The target is thaumatin-like protein from Pisum sativum.

Target sequence: MRFQLGCLYSMFGLSLTAYRRLWEWQLNSGQTWSIDIPAGTSSGRIWGRTGCNFDGSGRGSCQTGDCGGALSCSLSGQPPLTLAEFTLNGGNNQDYFDLSVIDGFNIPMQFAPTSNGCNKVRTCREKSCPDAYQYPSDDTKTVSCPGGTNYRIVFCP

Starting binder sequence: MSERITIEIELPGREFRPLDDTRSGDSERTMRAEPDDDDRYRVTASIEVDGDSILFEALMNAEALERFLAAN

Co-folded model of the target and the binder:
């Protein structure tokens, strides 16, 4: 059994990537980052990068999920990357979400609803996982929950 | 206020570091909002963990962006 690189190797040091524009998050010691996302947000994506090394100007590279060597991405991440995708639609009261490995697999992920009694969990621990998009037309892999549902995305579940 | 949806991002076995109150510009996270078209902004945010990072990207109209900034 192979170990997942992102899950085993990210135990050291402070990041070189922090800078603030319009707001600042204070993190308690722990394992969770909370993002409050407004209803109506579309084309949402969450992914992880592994093996990153950036200098003081924010230039560098990542081994996986890299976005043109930039600390702050303005480009889509480069393969391989495991991708969580979502559109949170308050207007029609449905959220849509999925996992995708069309662009490869780098970090195991779980995308789970945590409210509204929704229990449609997607989990992907390997490239061939059945829960994630394997090709662009694999649309049974997108699921929905009522609008206003909260979620948890777990890396290395 | 407007409805919002919380996504909690969890990394079992790793810790996000607390904000260091002694460092200038010391947030472990970045956020950007850039125009995407006439009515929408491309919002990106990231957090770094031990040389790895987690990225968030989404499209928001101006009203949604204001709510996002107020909440985060």
């Amino acid at each position: 059994m192979r170990f997942q690189l992102g899950c085993l190797y990210s135990m050291f040091g402070l990041s070189l990537t922090a800078y603030r524009r319009l707001w600042e998050w204070q993190l308690n010691s722990g394992q969770t980052w909370s993002i409050d996302i407004p209803a109506g947000t579309s084309s949402g994506r969450i992914w992880g990068r592994t093996g990153c090394n950036f200098d003081g100007s924010g230039r560098g590279s990542c081994q996986t999920g890299d976005c043109g060597g930039a600390l702050s991405c303005s480009l889509s991440g480069q393969p391989p990357l495991t991708l969580a995708e979502f559109t949170l639609n308050g207007g029609n009261n449905q959220d849509y979400f999925d996992l995708s490995v069309i662009d490869g697999f780098n970090i195991p992920m779980q995308f789970a609803p945590t409210s509204n009694g929704c229990n449609k969990v997607r989990t992907c621990r390997e490239k061939s996982c059945p829960d994630a998009y394997q090709y662009p037309s694999d649309d049974t892999k997108t699921v929905s929950c009522p609008g206003g549902t909260n979620y948890r995305i777990v890396f290395c579940p | 206020m407007s409805e919002r949806i919380t996504i909690e991002i969890e990394l079992p076995g790793r810790e996000f570091r607390p904000l260091d109150d002694t460092r200038s510009g010391d947030s472990e996270r970045t956020m950007r909002a850039e125009p995407d078209d006439d009515d929408r902004y491309r919002v990106t945010a990231s957090i770094e963990v031990d040389g790895d990072s987690i990225l968030f990207e989404a499209l928001m109209n101006a009203e949604a962006l204001e709510r996002f900034l107020a909440a985060n």

All structures and effects on binding described here are computed predictions, not laboratory measurements.

Q: After the binder's strand mutations Glu28 to Gln and Glu57 to Arg, does predicted binding go down?

A: Yes, it goes down. Two negative charges are lost and a positive one is added, but neither this design nor the start docks reliably, so contacts cannot explain the drop. The start remains the current lead.

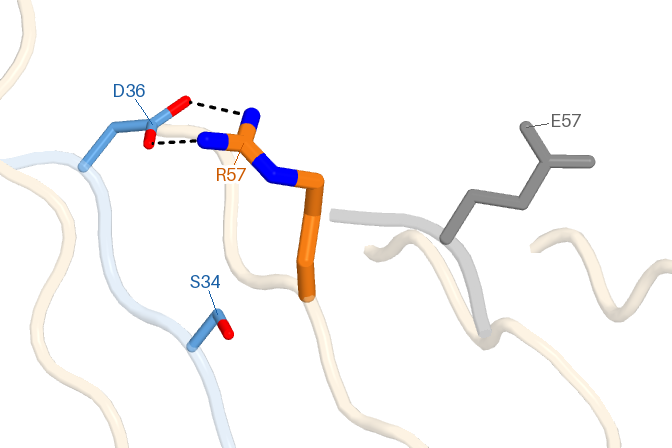
Glu57 to Arg, overlaid near target Ser34 and Asp36, with the old side chain gray, the new one orange and target residues blue. Dashes in these pictures mark polar contacts in a single prediction; the discussion ignores those that don't recur across predictions.

Q: Do Thr6 to Leu, in the first strand, and Arg67 to Ile, in the second helix, compromise recognition of the target?

A: Yes, predicted recognition is compromised. Both positions become hydrophobic, yet the binder's placement stays uncertain and offers no explanation.

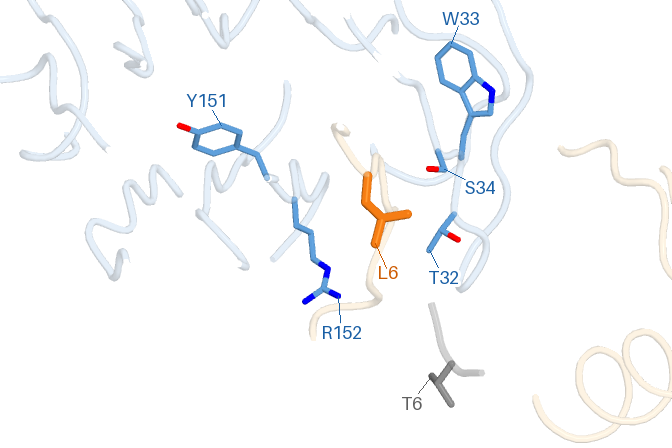
Thr6 to Leu, overlaid near target Thr32, Trp33, Ser34, Tyr151 and Arg152.

Q: If Thr6 to Ser and Glu8 to Ile were made in the first strand, would binding suffer?

A: No, it is predicted to hold about steady. Removing a methyl group and an acid leaves the binder still without a dependable position on the target.

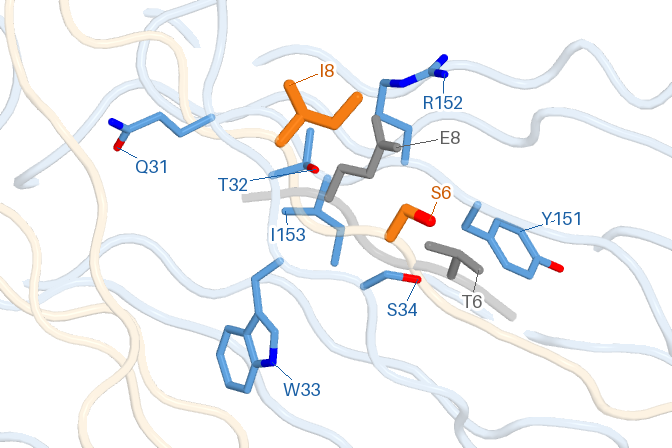
Thr6 to Ser and Glu8 to Ile, overlaid near target Trp33, Arg152 and Ile153.

Q: After Arg4 to Trp and Ile7 to Ala, also in the first strand, does predicted binding go down?

A: No, it stays roughly level. Binder Trp4 finds no consistent partner, and the small Ala7 only grazes target Trp33 and Ser34. The start is kept.

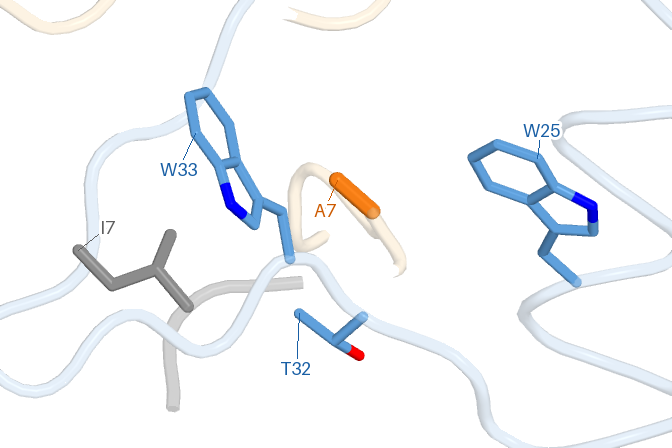
Ile7 to Ala, overlaid near target Trp25, Thr32 and Trp33.

Q: Do Arg4 to Phe and Ala45 to Glu in the strands, with Glu15 to Lys and Phe16 to Trp in a loop, compromise recognition?

A: Yes, modelled recognition is poorer. With no trustworthy docking before or after, the cause cannot be traced.

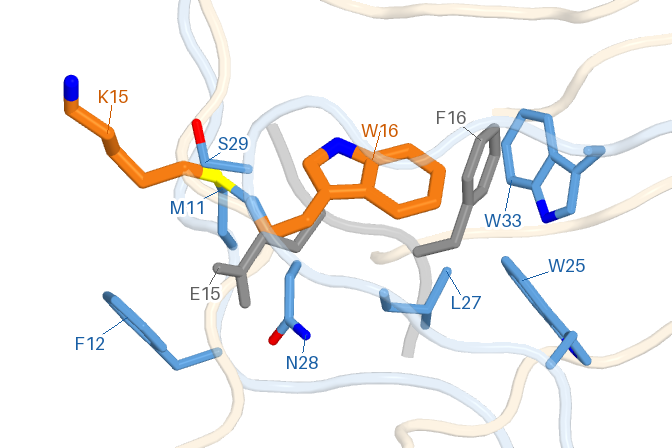
Glu15 to Lys and Phe16 to Trp, overlaid near target Phe12, Trp25 and Trp33.

Q: If Leu11 to Asp in a loop and Leu55 to Val in the fourth strand were made, would binding suffer?

A: No, predicted binding improves, and the binder now has a defined position. Its Val55 forms a backbone hydrogen bond with target Trp47 and rests against Trp47, Arg49 and Cys73. Its Asp11 touches target Leu8 and Tyr9, hydrogen-bonding to the Tyr9 backbone. Valine's preference for strands may help the backbones pair, though either mutation could be responsible. This becomes the current lead.

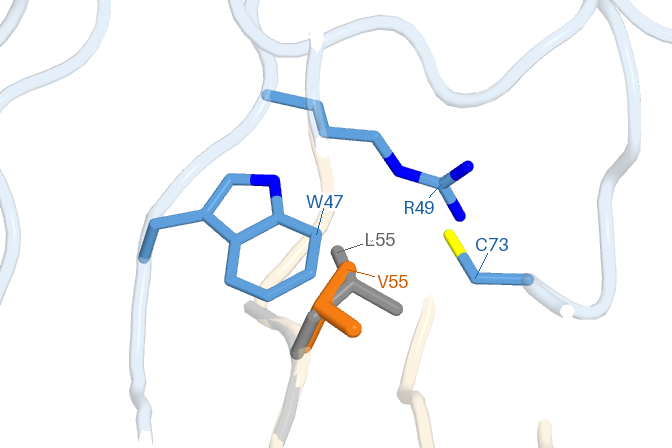
Leu55 to Val beside target Trp47, Arg49 and Cys73.

Q: After Leu19 to Ile in a loop, plus Ser46 to Ile, Phe56 to Leu and Glu57 to Ser in the strands, does predicted binding go down?

A: Yes, sharply, and the docking becomes uncertain again. In the current lead, binder Phe56 lies against target Ile35, Ile37, Ile46 and Phe86, while Glu57 forms a salt bridge with target Arg45. Shrinking the ring and removing the acid are plausible causes, since binder Leu19 and Ser46 had little or no contact.

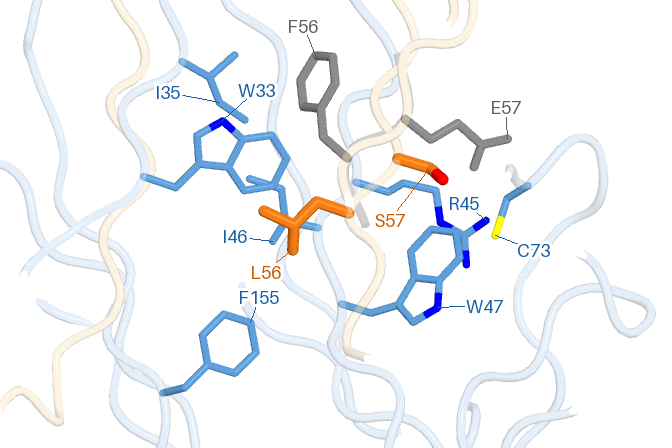
Phe56 to Leu and Glu57 to Ser, overlaid near target Ile35, Arg45, Ile46 and Trp47.

Q: Do Arg14 to Glu, in a loop, and Phe68 to Asp, in the second helix, compromise recognition?

A: Yes, predicted recognition is compromised, and no reliable placement remains. Binder Arg14 only brushed target Leu8, Tyr9 and Ser10, whereas Phe68 covered target Ile35 and Pro38. A charged aspartate probably suits that nonpolar patch poorly, though it is not tested alone.

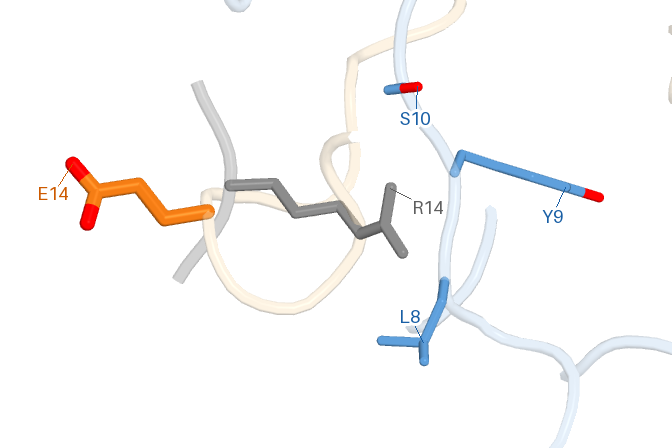
Arg14 to Glu, overlaid near target Leu8, Tyr9 and Ser10.

Q: If Thr22 to Leu in the first helix and Val49 to Ser in the third strand were made, would binding suffer?

A: No, predicted binding improves greatly. Binder position 49 trades target Ser10 for Phe3, and position 22, previously without a steady partner, grazes target Arg2. The binder shifts, bringing its Glu28 against target Leu71 while giving up contacts with target Leu8, Thr50 and Val154. These modest changes do not readily explain so large a gain. Both mutations enter the current lead.

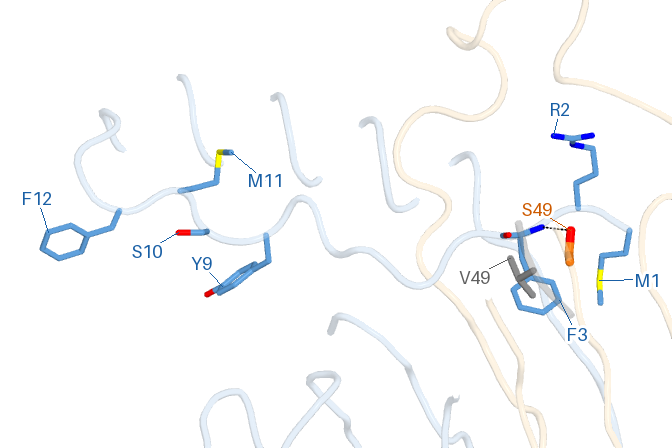
Val49 to Ser near target Arg2, Phe3 and Ser10.

Q: After the strand mutations Arg4 to Gln and Ser53 to Thr and the loop mutations Ser27 to Phe and Asp50 to Leu, does predicted binding go down?

A: Yes, steeply. Two salt bridges vanish, binder Arg4 to target Asp36 and binder Asp50 to target Arg2. Binder Thr53 keeps its hydrogen bonds to target Arg49 but loses the packing there, and the binder moves. Its Phe27 gains contact with target Gln31, which apparently cannot offset these losses.

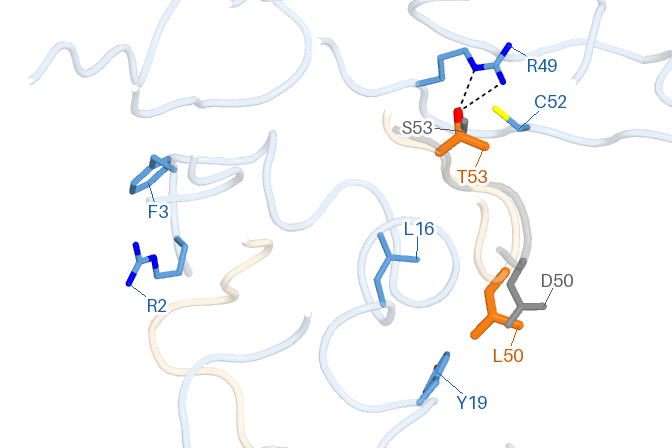
Asp50 to Leu and Ser53 to Thr near target Arg2, Phe3 and Arg49.

Q: Do Ile9 to Leu and Thr30 to Ser in the strands, with Asp11 to Leu and Pro12 to Ala in a loop, compromise recognition?

A: Yes, computed recognition declines. Binder Ile9 nestled against target Phe3, Leu5 and Phe155 and bonded to the Gln31 backbone, whereas Leu9 merely skims Gln31. Binder Ser30 gives up threonine's packing against target Leu71 and Ser72. Positions 11 and 12 make only light contact either way, so losing the two beta-branched strand residues may matter more.

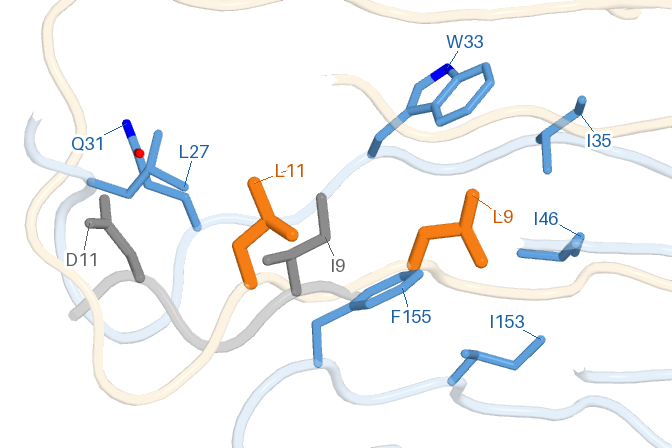
Ile9 to Leu and Asp11 to Leu, overlaid near target Gln31, Trp33 and Phe155.

Q: If Glu3 to Gln, Thr6 to Glu and Ser46 to Thr were made in the strands, with Glu15 to Gly in a loop, would binding suffer?

A: No, it is predicted to improve. Binder Glu3 sat close to the like-charged target Asp95. Neutral Gln3 hydrogen-bonds to Asp95 and Asn89, plausibly turning repulsion into attraction. Binder Glu6 keeps the backbone bonds to target Tyr151 and Ile153 but loses contact with Thr32, while Gly15 and Thr46 touch only lightly. The binder also shifts, and its Phe16 settles against target Thr50, Ile107 and Phe155. No mutation can be credited alone, and all four join the current lead.

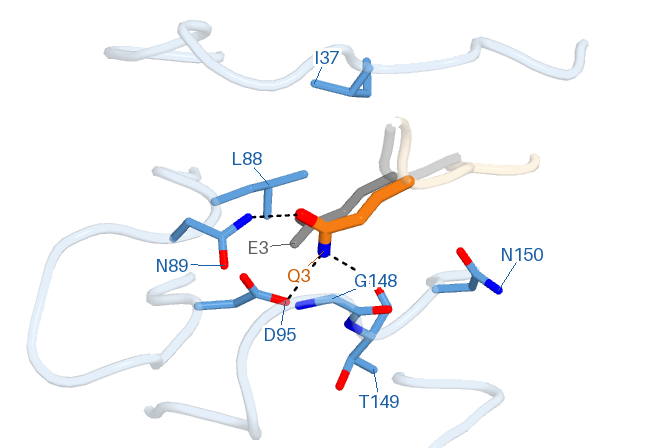
Glu3 to Gln among target Ile37, Leu88, Asn89, Asp95 and Thr149.

Q: After Arg14 to Glu and Leu19 to Lys in a loop, plus Thr44 to Ser and Glu57 to Asn in the strands, does predicted binding go down?

A: Yes, it goes down. Binder Asn57 reaches target Trp47 and Cys73 but loses the salt bridge to Arg45, and binder Arg42 now lies near that same positive charge. Binder Lys19 abandons leucine's contacts with target Gln31, Thr32 and Trp33, Ser44 loses packing against target Cys73, and Glu14 remains peripheral. Binder Phe16 also leaves its patch, so several losses probably add up.

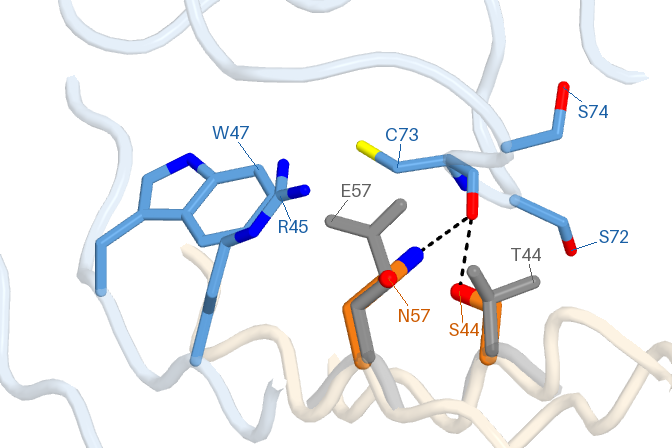
Thr44 to Ser and Glu57 to Asn near target Arg45, Trp47 and Cys73.

Q: Do Asp52 to Leu and Ile54 to Val, both in the fourth strand, compromise recognition?

A: Yes, predicted recognition is badly compromised. Binder Val54 still meets target Trp33 and Phe155, and Leu52 moves onto Phe155, where aspartate had only brushed Arg49 and Thr50. However, the binder shifts, its Ile9 loses target Phe155, and its Phe16 loses target Thr50 and Ile107. The pair may disturb how the hydrophobic side chains fit together.

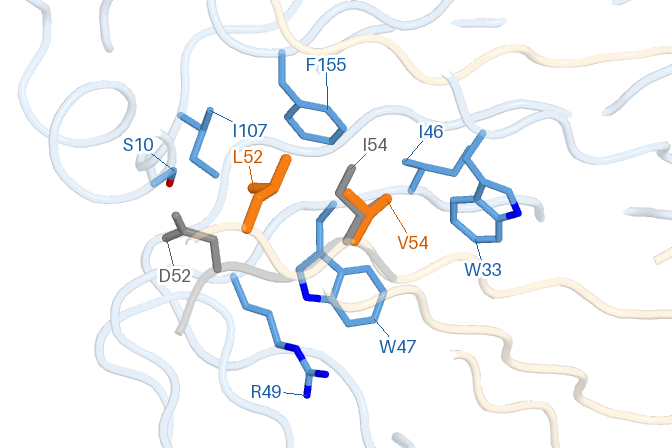
Asp52 to Leu and Ile54 to Val near target Trp33, Arg49, Ile107 and Phe155.

Q: If Arg14 to Met in a loop, Ile54 to Tyr and Met60 to Gln in the fourth strand, and Ala64 to Ile in the second helix were made, would binding suffer?

A: Yes, predicted binding suffers heavily, with no dependable docking left. Tyrosine may not fit where binder Ile54 met target Trp33 and Phe155. Binder Met60 and Ala64 both lay against target Pro38, where added polarity or bulk could also hurt. Arg14 had only glancing contacts.

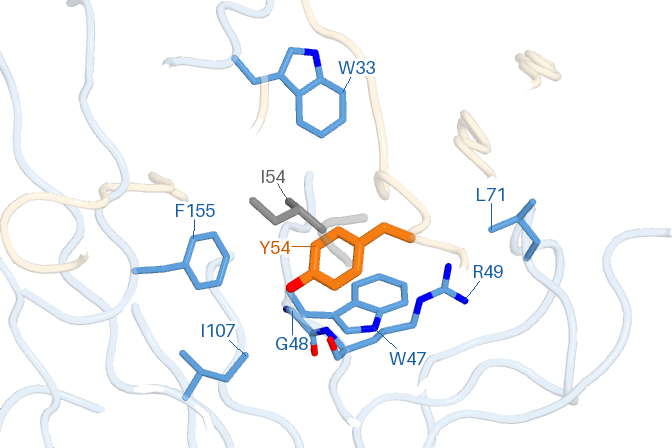
Ile54 to Tyr, overlaid near target Trp33, Trp47 and Phe155.

Q: After Pro12 to Ala in a loop and Ala64 to Asn in the second helix, does predicted binding go down?

A: Yes, by a wide margin. Binder Asn64 keeps target Pro38 and bonds to the Ala39 backbone, but loses Gly40. Position 12 touches lightly either way. Elsewhere, binder Gln3, Ile9 and Phe16 lose target Asn89, Phe155 and Thr50, respectively. Position 64 may need to stay small, although removing proline could also loosen the loop.

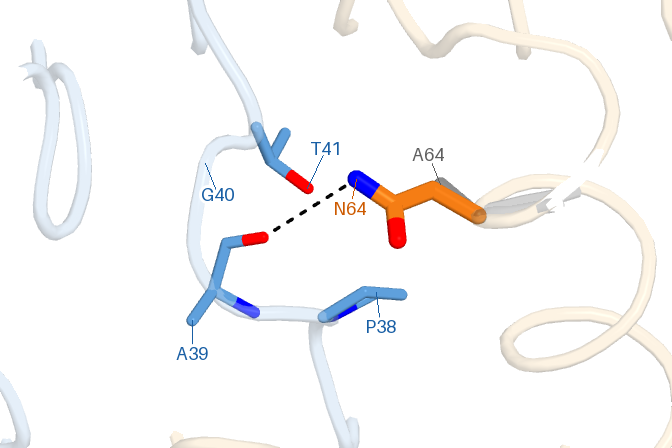
Ala64 to Asn beside target Pro38, Ala39, Gly40 and Thr41.

The best design overall is the one that introduces Gln3, predicted to bind far better than the start through a confidently modelled interface. It carries Glu3 to Gln, Thr6 to Glu, Leu11 to Asp, Glu15 to Gly, Thr22 to Leu, Ser46 to Thr, Val49 to Ser and Leu55 to Val.

Final binder sequence: MSQRIEIEIEDPGRGFRPLDDLRSGDSERTMRAEPDDDDRYRVTATIESDGDSIVFEALMNAEALERFLAAN

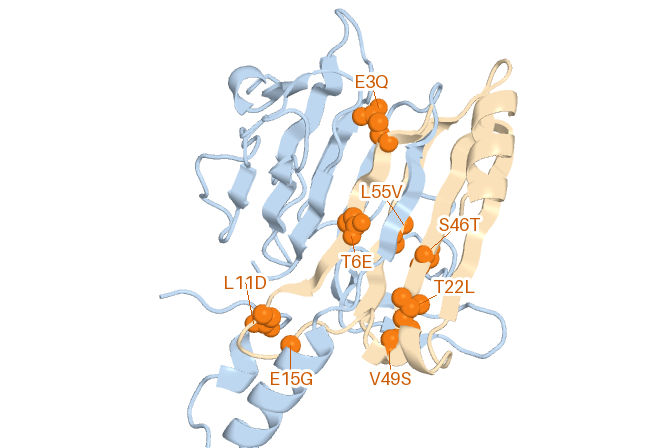
The whole final complex, with the target pale blue, the binder pale orange and the mutated side chains as orange spheres.

The predictions favor a binder that pairs backbones with the target's strands. Binder residues 3 to 10 run between the target's Trp33 to Ile37 and Tyr151 to Phe155, while binder Ser53, Val55 and Glu57 pair with target Arg49, Trp47 and Arg45.

They also favor closely fitted hydrophobic side chains. Binder Ile5, Ile7, Ile9, Phe16, Ile54 and Phe56 cover the surface formed by target Trp33, Ile35, Ile46, Phe86 and Phe155. Binder Met60, a small Ala64 and Phe68 gather around target Pro38. Among polar contacts, the preferred pattern is arginine at binder position 4 facing target Asp36, glutamates at 8 and 57 facing target Arg152 and Arg45, and neutral glutamine at 3 beside target Asp95.

Although mutations are only tested in groups, the predictions argue against breaking salt bridges, placing like charges together, putting charges on nonpolar patches, enlarging position 64, or reshaping the side chains at 9, 54 and 56, even conservatively.